# Mutating a minibinder against a TetR-type protein from Neomicrococcus

A tryptophan stands out on the helical face of the target, an HTH tetR-type domain-containing protein from Neomicrococcus. It shares the site with a tyrosine, a short run of small nonpolar residues, and positively charged arginine and lysine side chains.

Target sequence: MALTRDTVVETAVRLLTQYGLADLSMRRLARELDVQVGALYWHVASKQELLVDVAAHLLAKIPDNAPSQEITSANDDDVAWVRQELSVVCHSIFDALLPIPDSADVVQWAAATRPEALRAVGILRDLLTHLPVEPTRIHAATSLLLHHIVGIVAELQNATMAVGEDQLEARRVNDRLRESFEWGLERVLDALA

Starting minibinder, 63 residues: LTPKERLQQLIAELRAYKNANPEAEGDADYDRMEYYFGQMRQVAEDSGSPEVMQEYKDAGQTL

This is the structural model for those sequences.
Amino acid sequence: MALTRDTVVETAVRLLTQYGLADLSMRRLARELDVQVGALYWHVASKQELLVDVAAHLLAKIPDNAPSQEITSANDDDVAWVRQELSVVCHSIFDALLPIPDSADVVQWAAATRPEALRAVGILRDLLTHLPVEPTRIHAATSLLLHHIVGIVAELQNATMAVGEDQLEARRVNDRLRESFEWGLERVLDALA
Amino acid sequence: LTPKERLQQLIAELRAYKNANPEAEGDADYDRMEYYFGQMRQVAEDSGSPEVMQEYKDAGQTL
Repeated sequence: MALTRDTVVETAVRLLTQYGLADLSMRRLARELDVQVGALYWHVASKQELLVDVAAHLLAKIPDNAPSQEITSANDDDVAWVRQELSVVCHSIFDALLPIPDSADVVQWAAATRPEALRAVGILRDLLTHLPVEPTRIHAATSLLLHHIVGIVAELQNATMAVGEDQLEARRVNDRLRESFEWGLERVLDALA
Repeated sequence: LTPKERLQQLIAELRAYKNANPEAEGDADYDRMEYYFGQMRQVAEDSGSPEVMQEYKDAGQTL
């Protein structure tokens, strides 16, 4: 059979994007792929595993820039570089999730249950190790950044839906929440650096 | 029950469920599908039998 896990995940992402999480079902996915449902379970053992793979796919292109030289938290220029790179990564995650219905829920669940499956989590954690953050707080700092991102994404998606067709109010809500994202991100990054 | 008999029982139960619920797509349907395919896979893997594993794979093409 030519069905692959990548094809299953890619199709699931397309269905999520078009219809949202509530309408993503194994039966609909099988119909879209022109296979029986049993064939899907050969590639993916559960809906929960599928959603982890979907989250990983949504965040697959998050930047992972290497520094040009060794980084030390005692060097102000190195800390500034890391802070900026964290900002780039956080914005990339925000931009990747915002256009996809229910993406915040999917990513938050995946990060809580299978963080090792999300390269974006690893990128954030690795960057945080180069800041003056106690090693025992790296997981909490990573979670803090992710919670801010997914929280604002979810709020933006919900508030835009609630406003409906009023385009002026939708733009006002969008602008306010994007400003809140920037403000909160800067506060967190300043505190960690 | 032998692994083959257990697998056949699970296949029959899942097929009966699908025939009775052709339009189901909610969370309960997900749980039911995961249960049956998970149990079928476990029986096939635990059996160590290429014949039982092949029957599991063949069933997936029809379920």

All structures and binding effects described here were computed from modelled interfaces, not measured. Each step mutated the template, meaning the best design so far, and its mutations were carried forward only if the variant ranked higher.

## Step 1: T62S

Thr62, in helix 3 of the binder, only grazed the target's Gln36. Changing it to serine was predicted to be neutral, and the starting design remained the template. Ser62 made the same faint contact, suggesting that the threonine methyl group added little.

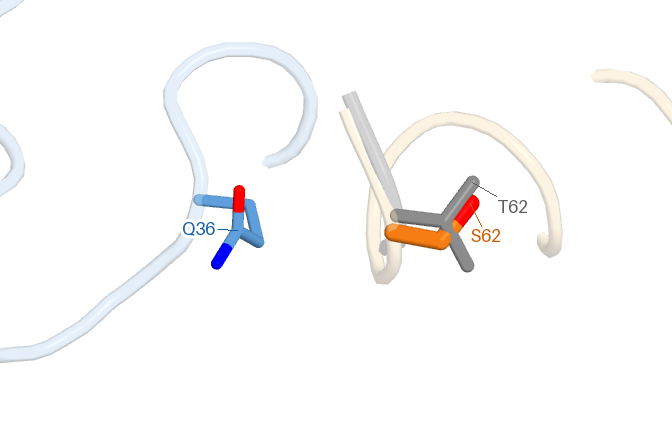
T62S beside target Gln36, with the old side chain in gray, the new one in orange and the target residue in blue. Each close-up shows one of several predicted models, with close polar atoms joined by dashes; the text counts only contacts that most of the models share.

## Step 2: K18Y/D29I

Tyrosine replaced the binder's Lys18, which brushed target Arg27 and Gln36 from helix 1, and isoleucine replaced Asp29, which formed a salt bridge with Arg27 from helix 2. The pair was predicted to weaken binding and was dropped. The variant could not be placed reliably on the target. Isoleucine cannot form a salt bridge, which is a plausible cause, although the bulky tyrosine may also have contributed.

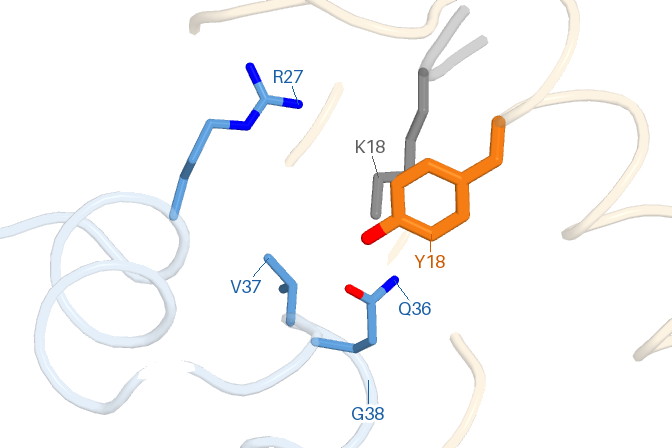
K18Y with target Arg27, Gln36, Val37 and Gly38.

## Step 3: K18Q/L63M

The binder's Lys18, at the fringe of target Arg27 and Gln36, became glutamine. Its terminal Leu63, lightly touching target Gln36, Val37 and Gly38, became methionine. The variant ranked level with the template and was not kept. Gln18 grazed only Arg27, while Met63 retained the leucine's light contacts, so both positions appeared peripheral.

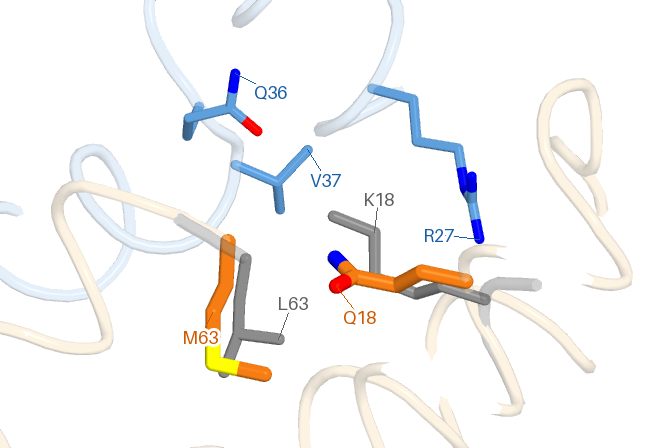
K18Q/L63M with target Arg27, Gln36 and Val37.

## Step 4: E34R/Y56K

Glu34, in binder helix 2, lay against target Tyr41 and Ser46 and hydrogen-bonded to the backbone of Lys47. Tyr56, in helix 3, rested on target Trp42. With arginine and lysine in their respective places, the design ranked lower and was discarded. Its binding pose was uncertain. Extra positive charge may suit this already basic site poorly, and losing the aromatic contact could also have mattered.

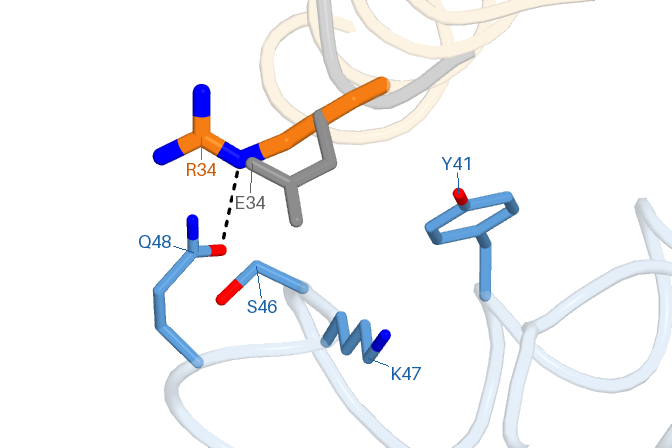
E34R with target Tyr41, Ser46, Lys47 and Gln48.

## Step 5: E34K/L63F

Lysine took the place of binder Glu34, the partner of target Tyr41, Ser46 and Lys47, and phenylalanine replaced Leu63 at the edge of target residues 36 to 38. The combination was predicted to be deleterious, so the template stayed. No dependable pose emerged. As in step 4, a charge reversal beside target Lys47 was a likely cause, though it was not tested alone.

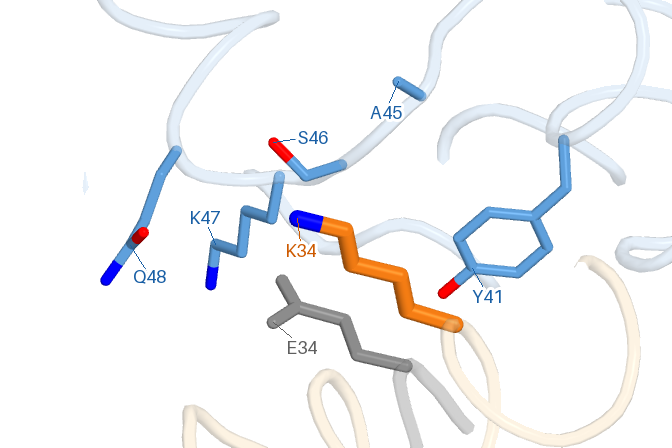
E34K with target Tyr41 and Ala45 through Gln48.

## Step 6: E34A

Alanine removed most of the binder's Glu34 side chain, which had reached target Tyr41, Ser46 and the Lys47 backbone. Predicted binding hardly changed, and the mutation was not retained. Ala34 still touched Tyr41, while binder Tyr30 left target Ser25 and gained hydrogen bonds to the backbones of Ser46 and Lys47. The glutamate thus seemed dispensable, perhaps because Tyr30 compensated.

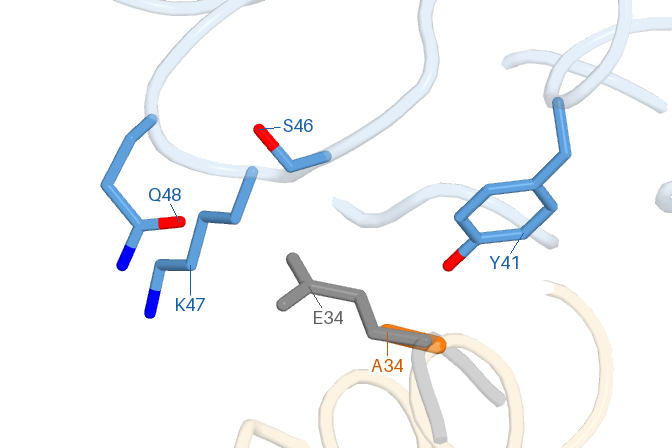
E34A beside target Tyr41, Ser46, Lys47 and Gln48.

## Step 7: N21Q/L63F

The binder's loop residue Asn21, whose backbone hydrogen-bonded to target Arg27, became glutamine. Leu63, skimming target residues 36 to 38, became phenylalanine. Together they were predicted to be neutral, leaving the template unchanged. The pose was too uncertain for contacts to explain this. Still, the tolerance of Phe63 here pointed toward Lys34 as the problem in step 5.

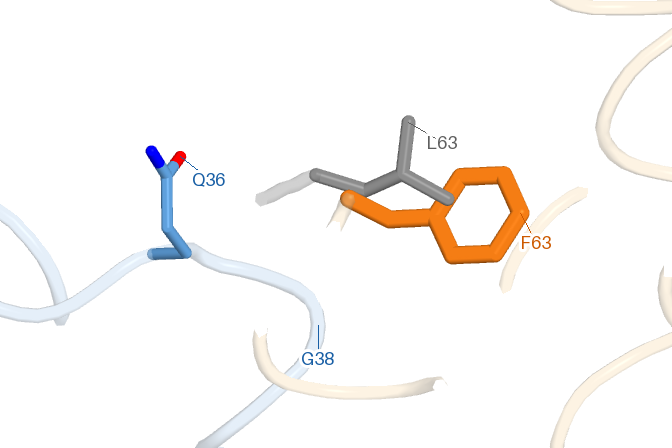
L63F with target Gln36 and Gly38.

## Step 8: L63Q

Polar glutamine replaced the binder's Leu63, which had only glancing contact with target Gln36, Val37 and Gly38. The design ranked about the same and was set aside. Its contacts could not be assigned with confidence, but the outcome suggested that the chain's end did not need a hydrophobic residue.

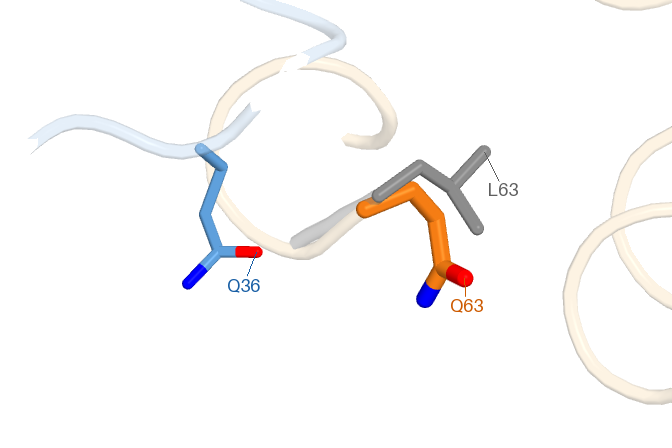
L63Q near target Gln36.

## Step 9: E34D/G60L

Binder Glu34, against target Tyr41, Ser46 and Lys47, was shortened to aspartate. Gly60 in helix 3, which shared a backbone-to-backbone hydrogen bond with target Ala39, became leucine. The pair was predicted to strengthen binding greatly, and this variant became the template.

Asp34 kept the glutamate's contacts and added a hydrogen bond to Tyr41. Leu60 preserved the bond to Ala39 and settled against target Gly38 and Trp42. The shorter acid may have held its carboxylate in a better position, while leucine probably covered nonpolar surface that glycine could not reach. Their separate contributions were not resolved.

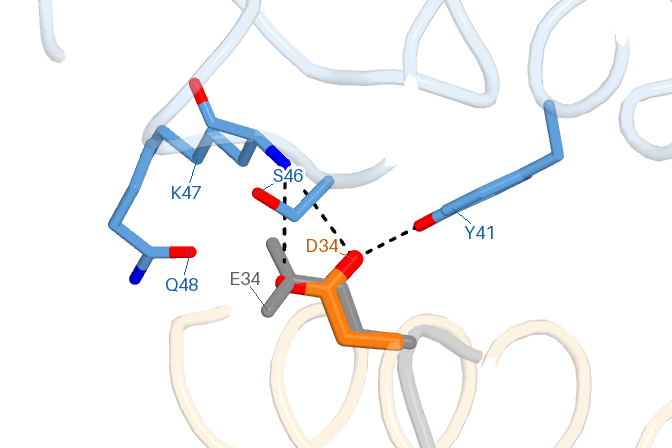
E34D with target Tyr41, Ser46, Lys47 and Gln48.

## Step 10: L60Y

The binder's new Leu60, nestled against target Gly38 and Trp42 and bonded through its backbone to Ala39, was changed to tyrosine. This ranked lower, so leucine stayed. Tyr60 still met Gly38 and Trp42, but the hydrogen bond to Ala39 disappeared. The larger, rigid ring probably held the backbones too far apart.

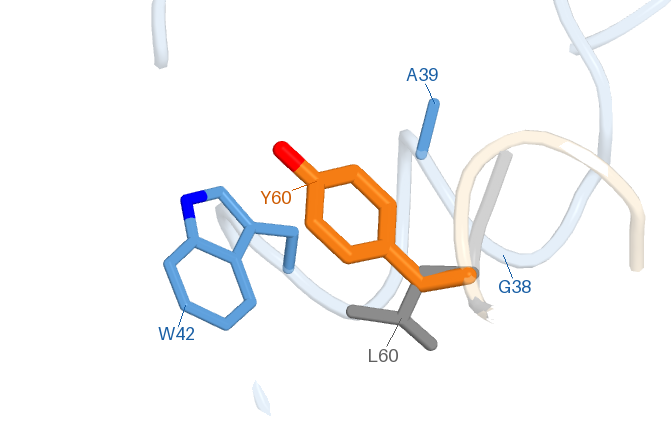
L60Y with target Gly38, Ala39 and Trp42.

## Step 11: D34L/L63R

Leucine replaced binder Asp34, which touched target Ser46 and hydrogen-bonded to Tyr41 and the Lys47 backbone. Arginine replaced Leu63 on the margin of target residues 36 to 38. These mutations were predicted to be strongly deleterious and were rejected. The model gave no trustworthy pose. Leucine's inability to make the aspartate's side-chain hydrogen bonds was the likelier cause, since position 63 had tolerated other changes, but a cost from arginine could not be excluded.

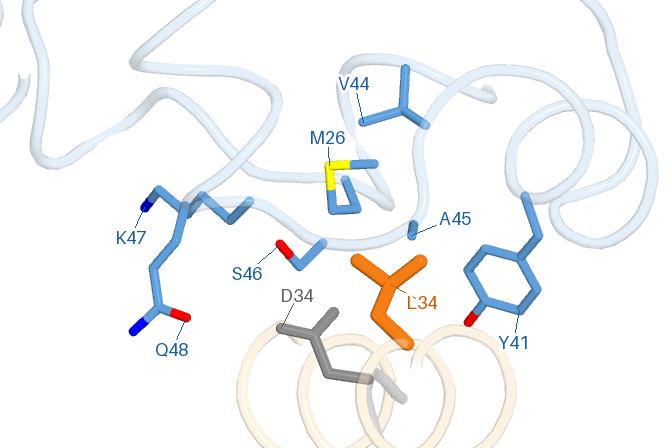
D34L with target Met26, Tyr41 and Val44 through Gln48.

## Step 12: M33L/M53F

Met33, in binder helix 2, lay on target Val37 and Tyr41, whereas Met53 in helix 3 had no consistent contact with the target. They became leucine and phenylalanine, respectively. The design ranked higher and took over as the template.

Leu33 contacted Tyr41 but not Val37, and Phe53 reached target Trp42. The gain could have come from the new aromatic contact, from exchanging a flexible methionine for the more constrained leucine, or from both.

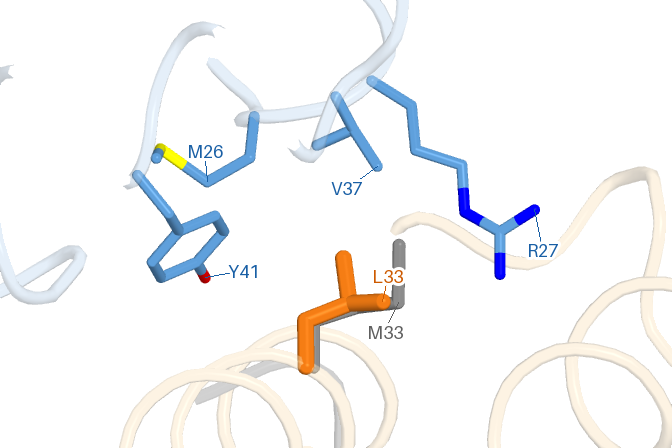
M33L with target Met26, Arg27, Val37 and Tyr41.

## Step 13: Y30D

Tyr30, in binder helix 2, hydrogen-bonded to the backbone of target Leu24 and leaned on Ser25, Met26 and Lys47. Substituting aspartate was predicted to be highly beneficial, and the mutation joined the template.

Asp30 stayed against Ser25, Met26 and Lys47, moved the hydrogen bond to the Met26 backbone and formed a salt bridge with Lys47. Elsewhere, binder Leu33 gained contact with target Val37, and binder Tyr56 lost contact with Trp42. A compact carboxylate likely suited this spot because it could accept a backbone hydrogen bond and pair with the lysine at once.

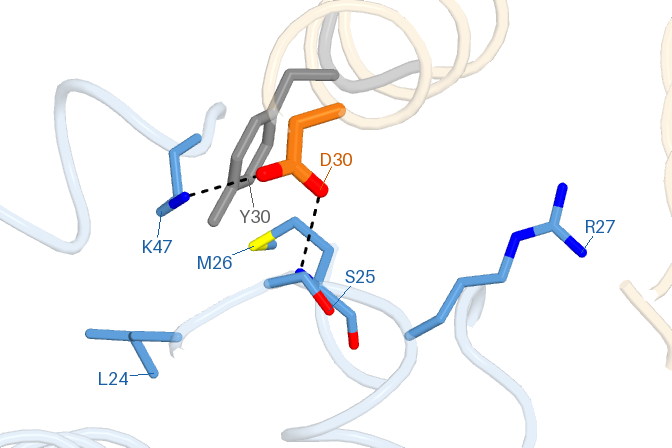
Y30D with target Leu24 through Arg27 and Lys47.

## Step 14: F53A/L63D

The binder's Phe53, resting on target Trp42, was cut back to alanine, and Leu63, just reaching target residues 36 to 38, became aspartate. The predicted effect was neutral, and neither mutation was adopted. Ala53 made no lasting target contact, Asp63 remained marginal, and binder Leu60 picked up target Tyr41. Either the phenylalanine contributed little or the added Leu60 contact offset its loss.

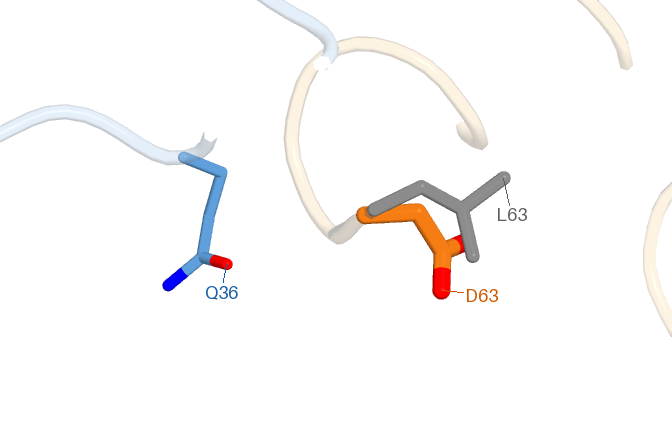
L63D near target Gln36.

## Step 15: D27E/F53E

Glutamate replaced both binder Asp27, which brushed target Lys47 from helix 2, and Phe53, the neighbour of target Trp42. The variant ranked alongside the template, which was retained. Neither glutamate engaged the target steadily, and binder Leu60 again reached Tyr41. This hinted that M33L had mattered in step 12, although the template had since changed and that mutation was never isolated.

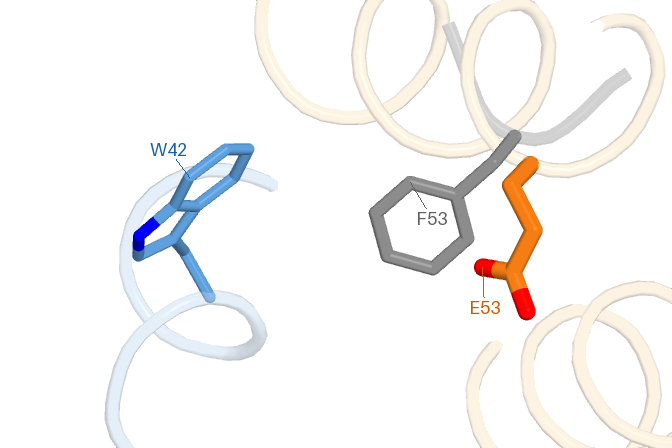
F53E beside target Trp42.

## Step 16: A24R/D30Y

The binder's loop residue Ala24, bonded through its backbone to target Arg27, became arginine. Asp30, which hydrogen-bonded to the target's Met26 backbone and paired with Lys47, reverted to tyrosine. The mutations were predicted to weaken binding sharply and were discarded.

Arg24 kept the backbone bond. Tyr30 hydrogen-bonded to the backbones of target Leu24 and Ser25 but offered no salt bridge. Binder Leu33 also lost target Val37, and the Asp34 backbone lost its hydrogen bond to Tyr41. Given step 13, the reversion probably explained much of the decline, though arginine near target Arg27 may have added to it.

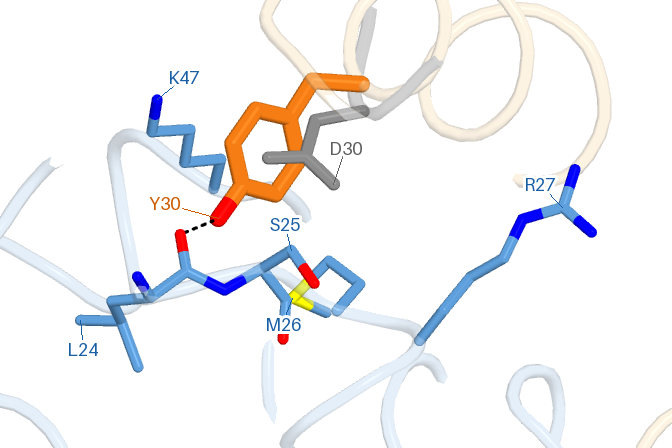
D30Y with target Leu24 through Arg27 and Lys47.

## The resulting design: Y30D/M33L/E34D/M53F/G60L

The best design was the template produced in step 13, which also carried the mutations from steps 9 and 12. It ranked far higher than the starting minibinder, and its interface was predicted with confidence.

Final sequence: LTPKERLQQLIAELRAYKNANPEAEGDADDDRLDYYFGQMRQVAEDSGSPEVFQEYKDALQTL

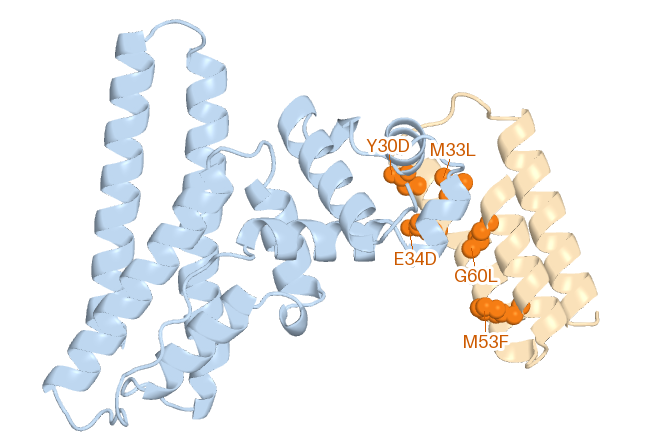
The whole final complex, with the target in pale blue, the binder in pale orange and side chains that differ from the start as orange spheres.

## What the target wanted from a binder

The predictions favored short acidic side chains along binder helix 2. Asp29 paired with target Arg27, Asp30 engaged Lys47 and the Met26 backbone, and Asp34 hydrogen-bonded to Tyr41 and the Lys47 backbone. Asp30 had the clearest support, because it was introduced alone. The preceding binder loop held target Arg27 through the backbones of Asn21, Pro22 and Ala24, while its Glu25 formed a salt bridge with target Arg31.

On the nonpolar patch, the favored design placed Leu33 and Phe37 over target Val37 and Tyr41, although Phe37 was never varied. Binder position 60 appeared to want a medium-sized hydrophobic residue such as leucine, able to cover target Gly38 and Trp42 while preserving the backbone bond to Ala39. Binder Lys57 and Phe53 also lay on Trp42, but position 53 accepted other residues, as did the peripheral positions 62 and 63.

The predictions disfavored tyrosine at binder positions 30 and 60. With less certainty, because the mutations came in pairs, they also argued against arginine, lysine or leucine at position 34 and against giving up the acid at position 29.